# Reading a minibinder interface on a Pseudomonas DUF7832 protein

The binder covered a mostly helical surface of a DUF7832 domain-containing protein from Pseudomonas. That surface ran from a polar region rich in arginine and asparagine, across a pair of alanines, to a more hydrophobic stretch near the C-terminus.

Target sequence: MTYDDASLRALATLPHTALFVAWAVQRSLTSRNFQADFDYEINSLVERTLTPGLFFRQCCDSRLNAEDLNRQGNAFVAHYQAIENGQFAADCQDLLATKGDRPSSVADTWDNFDRLKPRLDERFAQWQKDLYLATSTTI

Starting binder, 69 residues: SPSKEDIKEIAAELKADPNALKNDPEKQRKLIAFFLDDDYDDDDDEEFYAFFKPLVQYLSSLLAALAAQ

Backbone model:
């Protein structure tokens, strides 16, 4: 008898967005209402007593909404996760795919978060620099 | 620094015409400064999020245009 049910696979297939949201929480890119509503769960996430996937399910009902992020968070998501460019999906494939695994099959672990976090930091810093350059370069 | 009213005006202009800020560097700088500033006076009210979409779409287009130069 195998315990390879759809609920375990569904949990394993949501971790990309959950990892991003955990990073957004740590970068203070969530909205003030979100921080007020989920202060306890945010503390648990920061202390790593709650995994990113469980946090995302409990606080976000496994969906990222514009109201969950502040203005910088929304602008960065719109830039980084644009479907046409697929840069977030490509970074997740690059950093989290194991040999032979499907791109959406990523475990809900802090090890996977720690692999993704430096790339997210780099992308966010570059995005901020590009905005800064835009203030000095009128078009 | 840009006011909420200034940004709502820019959002309305961009909703009507995505090219509204072409040749308007003052409004371009206001919009960029709004997104670089992490000190919010606004609460997360529904009106505030209702005008975000044209603003973030413009920002993405602006960065893409600058990268093409």
């Amino acid at each position: 008898m195998t315990y390879d049910d759809a609920s375990l696979r569904a949990l394993a297939t949501l971790p990309h967005t959950a990892l991003f949201v955990a990073w957004a929480v740590q970068r203070s890119l969530t909205s003030r209402n979100f921080q007020a509503d989920f202060d306890y769960e945010i503390n648990s996430l920061v202390e790593r007593t709650l995994t990113p996937g469980l946090f995302f399910r409990q606080c976000c009902d496994s969906r990222l909404n514009a109201e969950d992020l502040n203005r910088q968070g929304n602008a960065f998501v719109a830039h980084y996760q644009a479907i046409e460019n697929g840069q977030f999906a490509a970074d997740c494939q690059d950093l989290l795919a194991t040999k032979g695994d499907r791109p959406s099959s990523v475990a809900d672990t802090w090890d996977n978060f720690d692999r993704l976090k430096p790339r997210l930091d780099e992308r966010f810093a570059q995005w901020q620099k590009d905005l800064y350059l835009a203030t000095s370069t009128t078009i | 620094s840009p006011s909420k009213e200034d940004i709502k005006e820019i959002a309305a202009e961009l909703k009507a015409d995505p090219n509204a800020l072409k040749n308007d560097p003052e409004k371009q700088r206001k919009l960029i400064a709004f997104f670089l500033d992490d000190d919010y006076d606004d609460d997360d009210d529904e009106e505030f999020y209702a005008f975000f979409k044209p603003l973030v779409q413009y920002l993405s287009s602006l960065l893409a245009a600058l990268a093409a130069q």

Nothing here was measured experimentally; all structures and binding effects are computational predictions. Each trial mutated the incumbent, meaning the best design so far.

## Helices 2 and 3 of the binder

Carrying R29Q/L55F/V56I, the binder was predicted to attach far less firmly. Its Val56 had rested on target Ala75 and Ala78, while its Arg29 only grazed the target and Leu55 made no lasting contact. The variant could not be placed reliably, so the contacts could not single out a culprit.

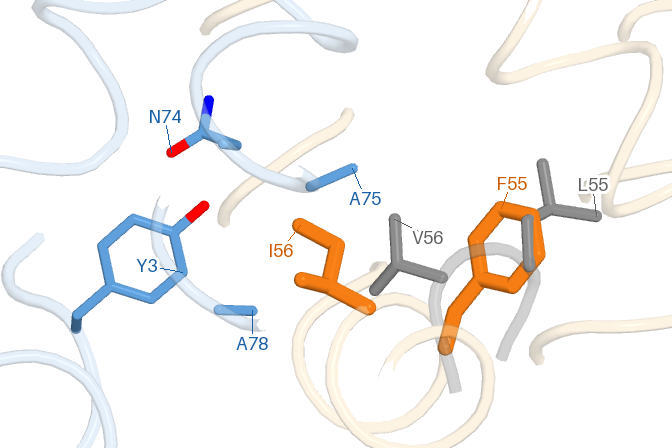
V56I and L55F near target Tyr3, Asn74, Ala75 and Ala78, with old side chains gray, new ones orange and target residues blue. Each close-up shows one of several predicted models, with close polar atoms joined by dashes; the description keeps to bonds found in a majority of the models.

S60M left the modelled hold about as it was. Binder Ser60 had brushed target Ala78 and His79, and the longer methionine packed against Ala78. Hydrogen bonds to target Gln72 and Arg32 disappeared elsewhere, perhaps cancelling that gain, and the mutation was not kept.

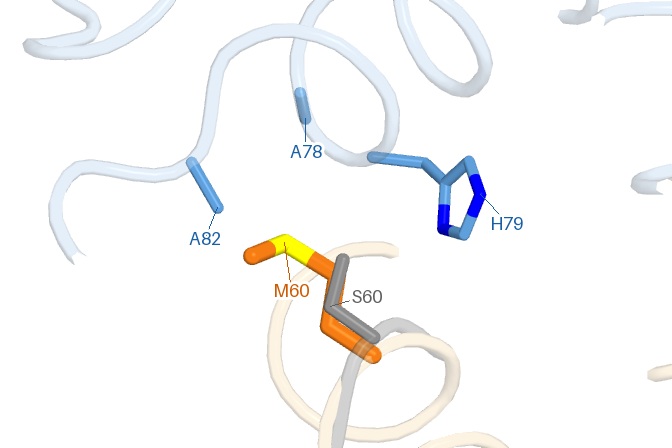
S60M beside target Ala78, His79 and Ala82.

With I32S/F34Q/Y49N, predicted binding went down sharply. Binder Ile32 had covered target Leu131, Ala134 and Thr135, and Phe34 had lain against target Arg71. Binder Tyr49 had packed against target Ala66 and Glu67 while hydrogen bonding to the Leu69 backbone. No dependable pose remained, probably because the three polar replacements together removed too much packing surface.

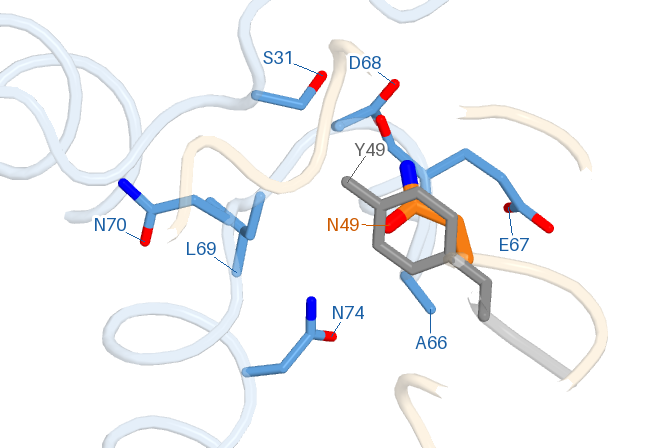
Y49N, with the variant laid onto the earlier design's pose, near target Ala66, Glu67 and Leu69.

The L59F variant was modelled as a much weaker binder than the incumbent. Binder Leu59 had met target Leu131, and with phenylalanine the complex no longer settled into a convincing arrangement. Both side chains are hydrophobic, so the likely problem was fitting a broad, rigid ring into a space suited to leucine.

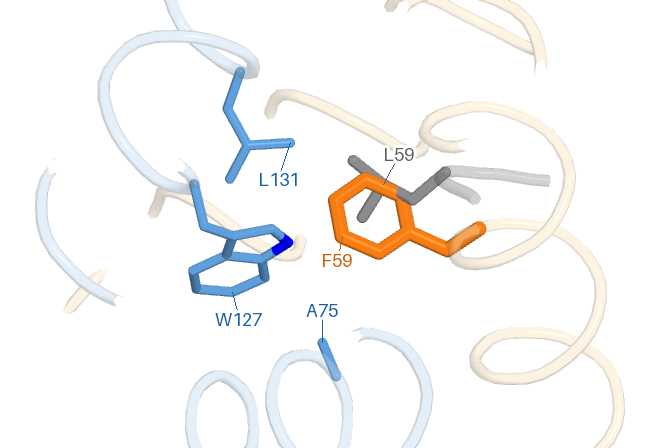
L59F among target Ala75, Trp127 and Leu131.

Carrying R29Q/F52K/Q69R, the binder was expected to attach less firmly. Its Phe52 had packed against target Arg71 and Asn74, whereas lysine lay against Tyr3 and Asn74. Binder Gln29 rested on target Thr135, and Arg69 hardly reached the target. Trading a ring for a positive charge near an arginine was a plausible cost, though F52K was not tested alone.

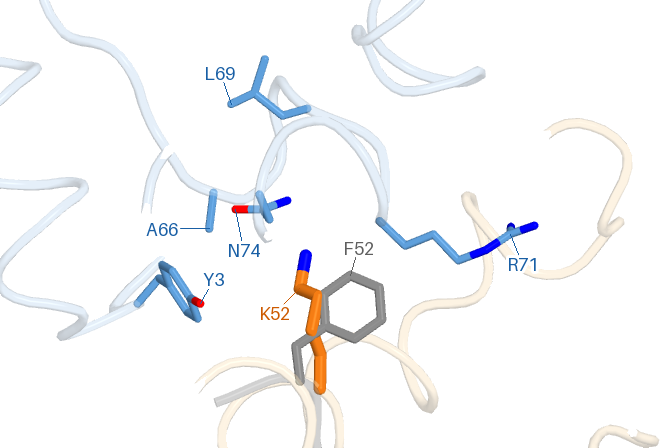
F52K near target Tyr3, Arg71 and Asn74.

F35Q left the predicted hold looser. Binder Phe35 had spanned target Arg71 and Ala75, with its backbone hydrogen bonded to target Gln72. Glutamine kept only the Arg71 packing, and neighbouring binder Leu36 also lost its backbone bond to Gln72. The ring may have positioned this end of the helix for those bonds.

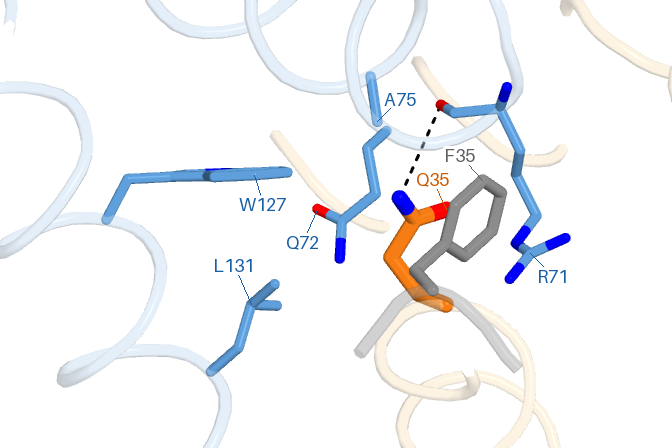
F35Q beside target Arg71, Gln72 and Ala75.

Computed binding went down with I32F/F34Y/Y40F. Binder Phe32 and Tyr34 preserved their predecessors' contacts, and Phe32 added target Thr138. In the binder's loop, however, Tyr40 had touched target Asn70 and bonded through its backbone to Arg32, while Phe40 held on to nothing consistently. The missing hydroxyl may have mattered, but so may the extra bulk at the other two sites.

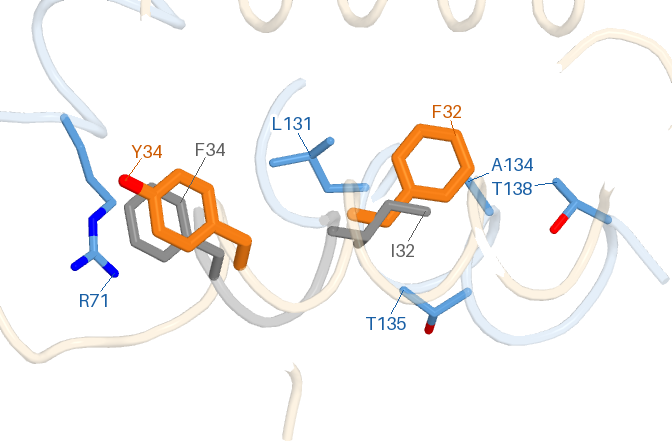
I32F and F34Y with target Arg71, Leu131, Ala134, Thr135 and Thr138.

The R29P variant was predicted to be neither stronger nor weaker. Both side chains only skimmed target Thr135. Binder Asn23 gained contacts with the target's tail, while Asp44 lost contacts with target Arg32 and Asn33. Proline often disrupts helices, yet it appeared tolerated here. The starting design remained the incumbent.

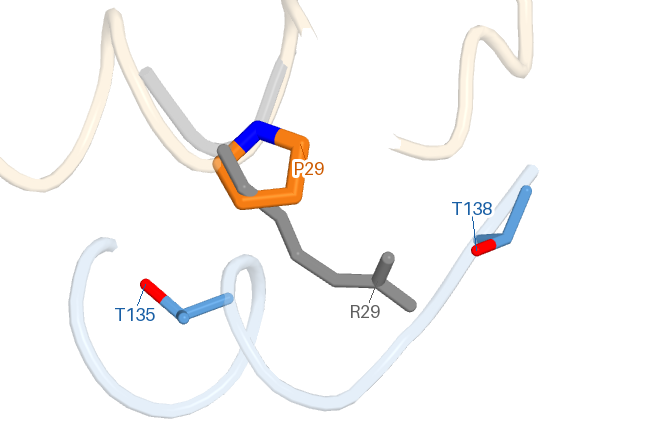
R29P near target Thr135 and Thr138.

Carrying V56I alone, the binder was predicted to attach more firmly, and this became the incumbent. Valine had covered target Ala75 and Ala78; isoleucine covered Asn74 and Ala75, its extra carbon presumably improving the fit. Binder Leu36 also reached target Gln128, and binder Asp38 bonded to target Gln72.

That cast new light on the first trial. V56I helped alone, and another variant containing R29Q had kept its pose, so suspicion fell on L55F or on the combination.

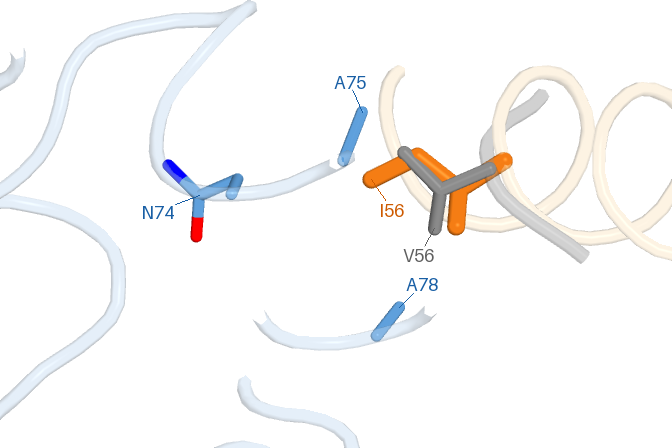
V56I against target Asn74, Ala75 and Ala78.

## The binder's acidic loop

D41Q left the modelled hold tighter and was carried forward with V56I. Binder Asp41 had formed a salt bridge with target Arg32, which glutamine replaced with a hydrogen bond. The contacts alone did not explain the gain. One possibility is that removing a charge from a run of aspartates eased repulsion within the loop.

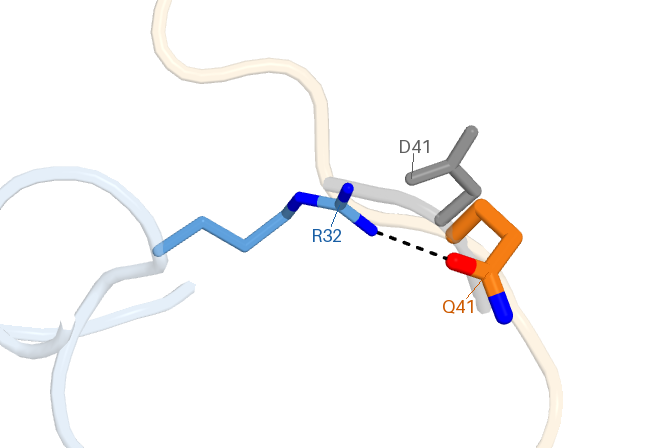
D41Q beside target Arg32.

With Y40K, predicted binding went down. In the incumbent, binder Tyr40 now lay against target Arg71, whereas lysine offered a backbone hydrogen bond to it. Binder Asp37 and Asp42 lost their bonds to that arginine, although Gln41 gained contacts nearby. An aromatic ring can lie along an arginine, while lysine brings a like charge, which may have unsettled the loop.

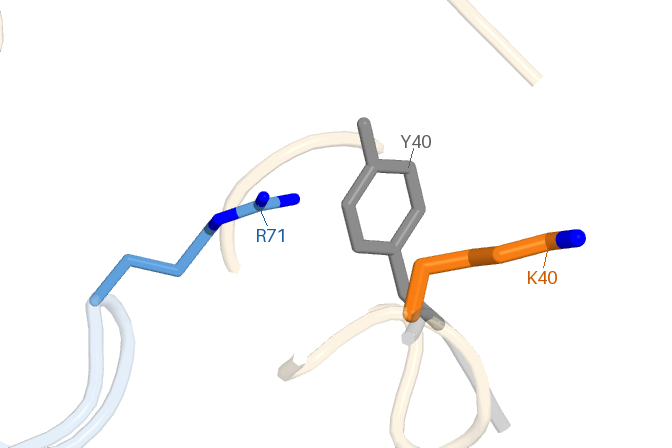
Y40K beside target Arg71.

The Y40Q variant was computed to be a weaker binder than the incumbent. In place of tyrosine's packing on target Arg71, glutamine touched Asn70, Arg71 and Gln72 and bonded to the backbone of the latter two. The binder's loop gained salt bridges to Arg71 but gave up several existing hydrogen bonds. New polar contacts must repay the cost of shedding water, and these apparently did not make up for the tyrosine.

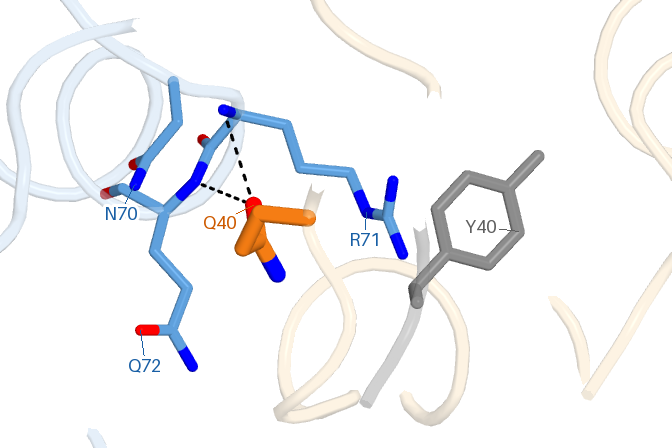
Y40Q, with the old binder laid onto the new pose, near target Asn70, Arg71 and Gln72.

Carrying D37M, the binder was expected to attach less firmly. Either residue bonded to target Arg71 through its own backbone, so the effect seemed indirect. Target Gln72 switched partners from binder Asp38 to Leu36, and binder Phe52 came off target Asn74. Aspartate may have supported the loop's shape better than a hydrophobic methionine.

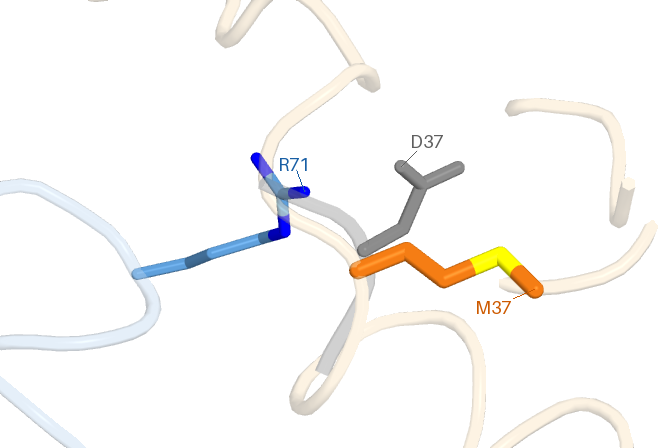
D37M next to target Arg71.

## The hydrophobic face and its borders

L59I left the predicted hold essentially unchanged, so leucine stayed. Both isomers packed against target Leu131. Set beside L59F, this suggested that binder position 59 was more sensitive to size than to branching.

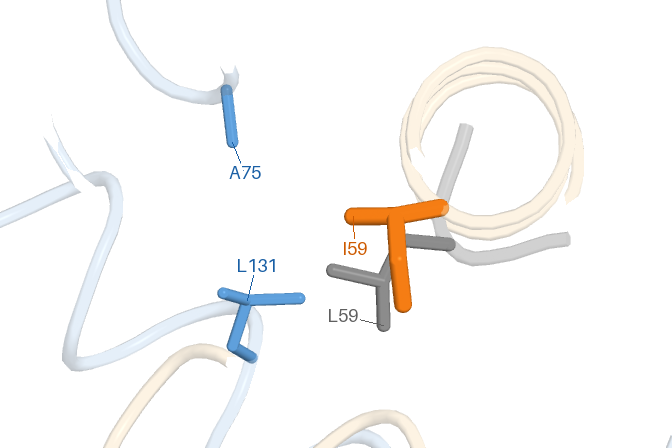
L59I near target Ala75 and Leu131.

Modelled binding fell steeply with F35W. Binder Phe35 had fitted against target Arg71 and Ala75, but the tryptophan variant yielded no trustworthy pose. Since glutamine had also done worse, the site seemed to need a hydrophobic ring while lacking room for a larger one.

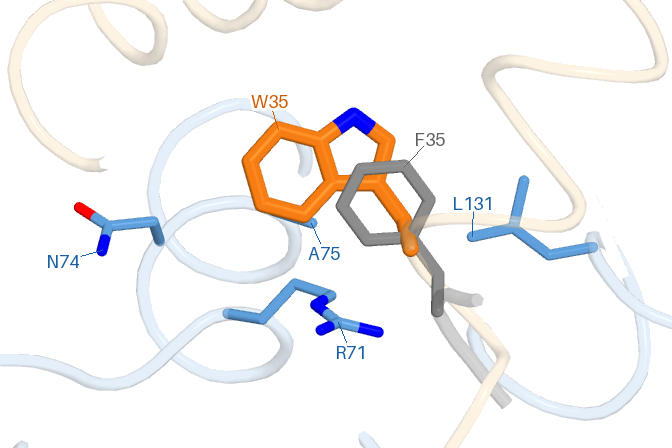
F35W among target Arg71, Asn74, Ala75 and Leu131.

The D38P/D43E/L62I variant was predicted to be the stronger binder and became the incumbent. Binder Leu62 had touched target Ile139 at the chain's end, whereas isoleucine sat on Leu131 and Ala134 in the helix. Binder Pro38 gave up aspartate's bond to target Gln72, but Leu36 regained its own and reached target Trp127. Binder position 43 had no stable contact before or after. Better hydrophobic packing and a stiffer loop were both plausible, but no mutation was isolated.

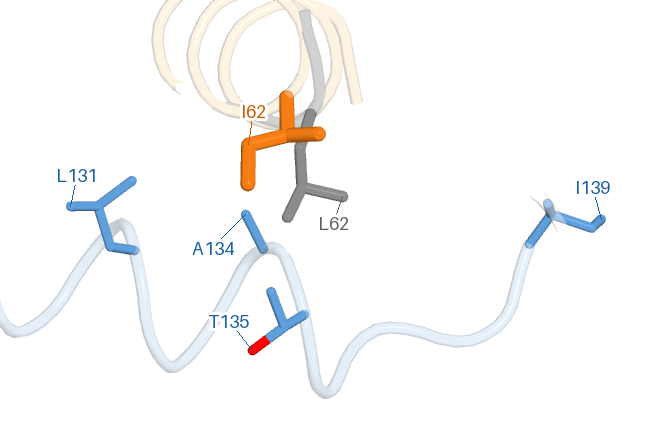
L62I with target Leu131, Ala134, Thr135 and Ile139.

Carrying E46P/Y49K/F52N, the binder was predicted to attach far less firmly. Its Tyr49 had engaged target Tyr3, Ala66, Glu67 and Leu69, and its Phe52 had covered target Tyr3, Arg71 and Asn74. Binder Glu46 had merely brushed target Asn33. None of the replacements kept a lasting contact. Losing both rings was the likeliest cause, though the proline could have contributed.

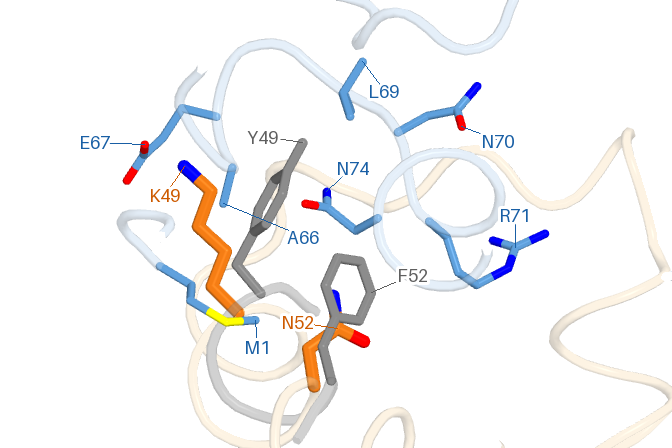
Y49K and F52N near target Ala66, Glu67, Leu69, Arg71 and Asn74.

## What this surface wants from a binder

The best design combined D38P/D41Q/D43E/V56I/L62I. It was predicted to bind far better than the start, with a confidently modelled interface.

Final sequence: SPSKEDIKEIAAELKADPNALKNDPEKQRKLIAFFLDPDYQDEDDEEFYAFFKPLIQYLSSILAALAAQ

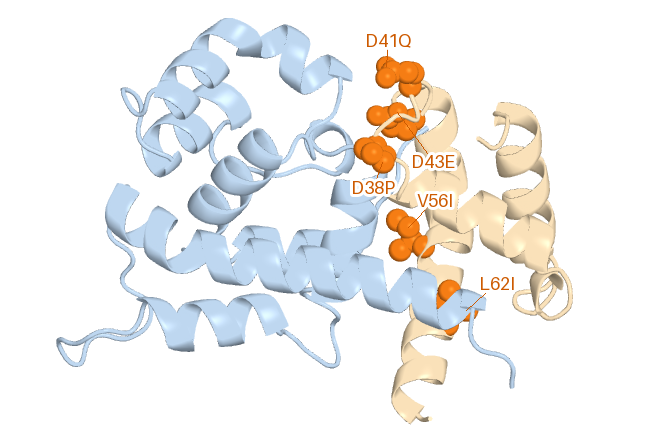
The whole final complex, with the target pale blue, the binder pale orange and side chains that differ from the start as orange spheres.

The predictions favored aromatic packing around target Arg71, supplied by binder Phe34, Phe35, Tyr40 and Phe52, with binder Tyr49 covering target Tyr3, Ala66 and Glu67. Single mutations supported phenylalanine at 35 and tyrosine at 40; evidence for the other rings came from combined changes.

Around target Leu131, the favored design used aliphatic side chains: binder Ile32, Leu36, Ile62 and Leu63, with leucine or isoleucine at 59. Isoleucine was preferred to valine at binder position 56, over target Asn74 and Ala75. In the binder's loop, the predictions favored aspartate at 37 and neutral glutamine at 41, and accommodated proline at 38.

They argued against oversized rings at binder positions 35 and 59, and against exchanging interface aromatics for polar or positively charged side chains, even where the exchange added hydrogen bonds.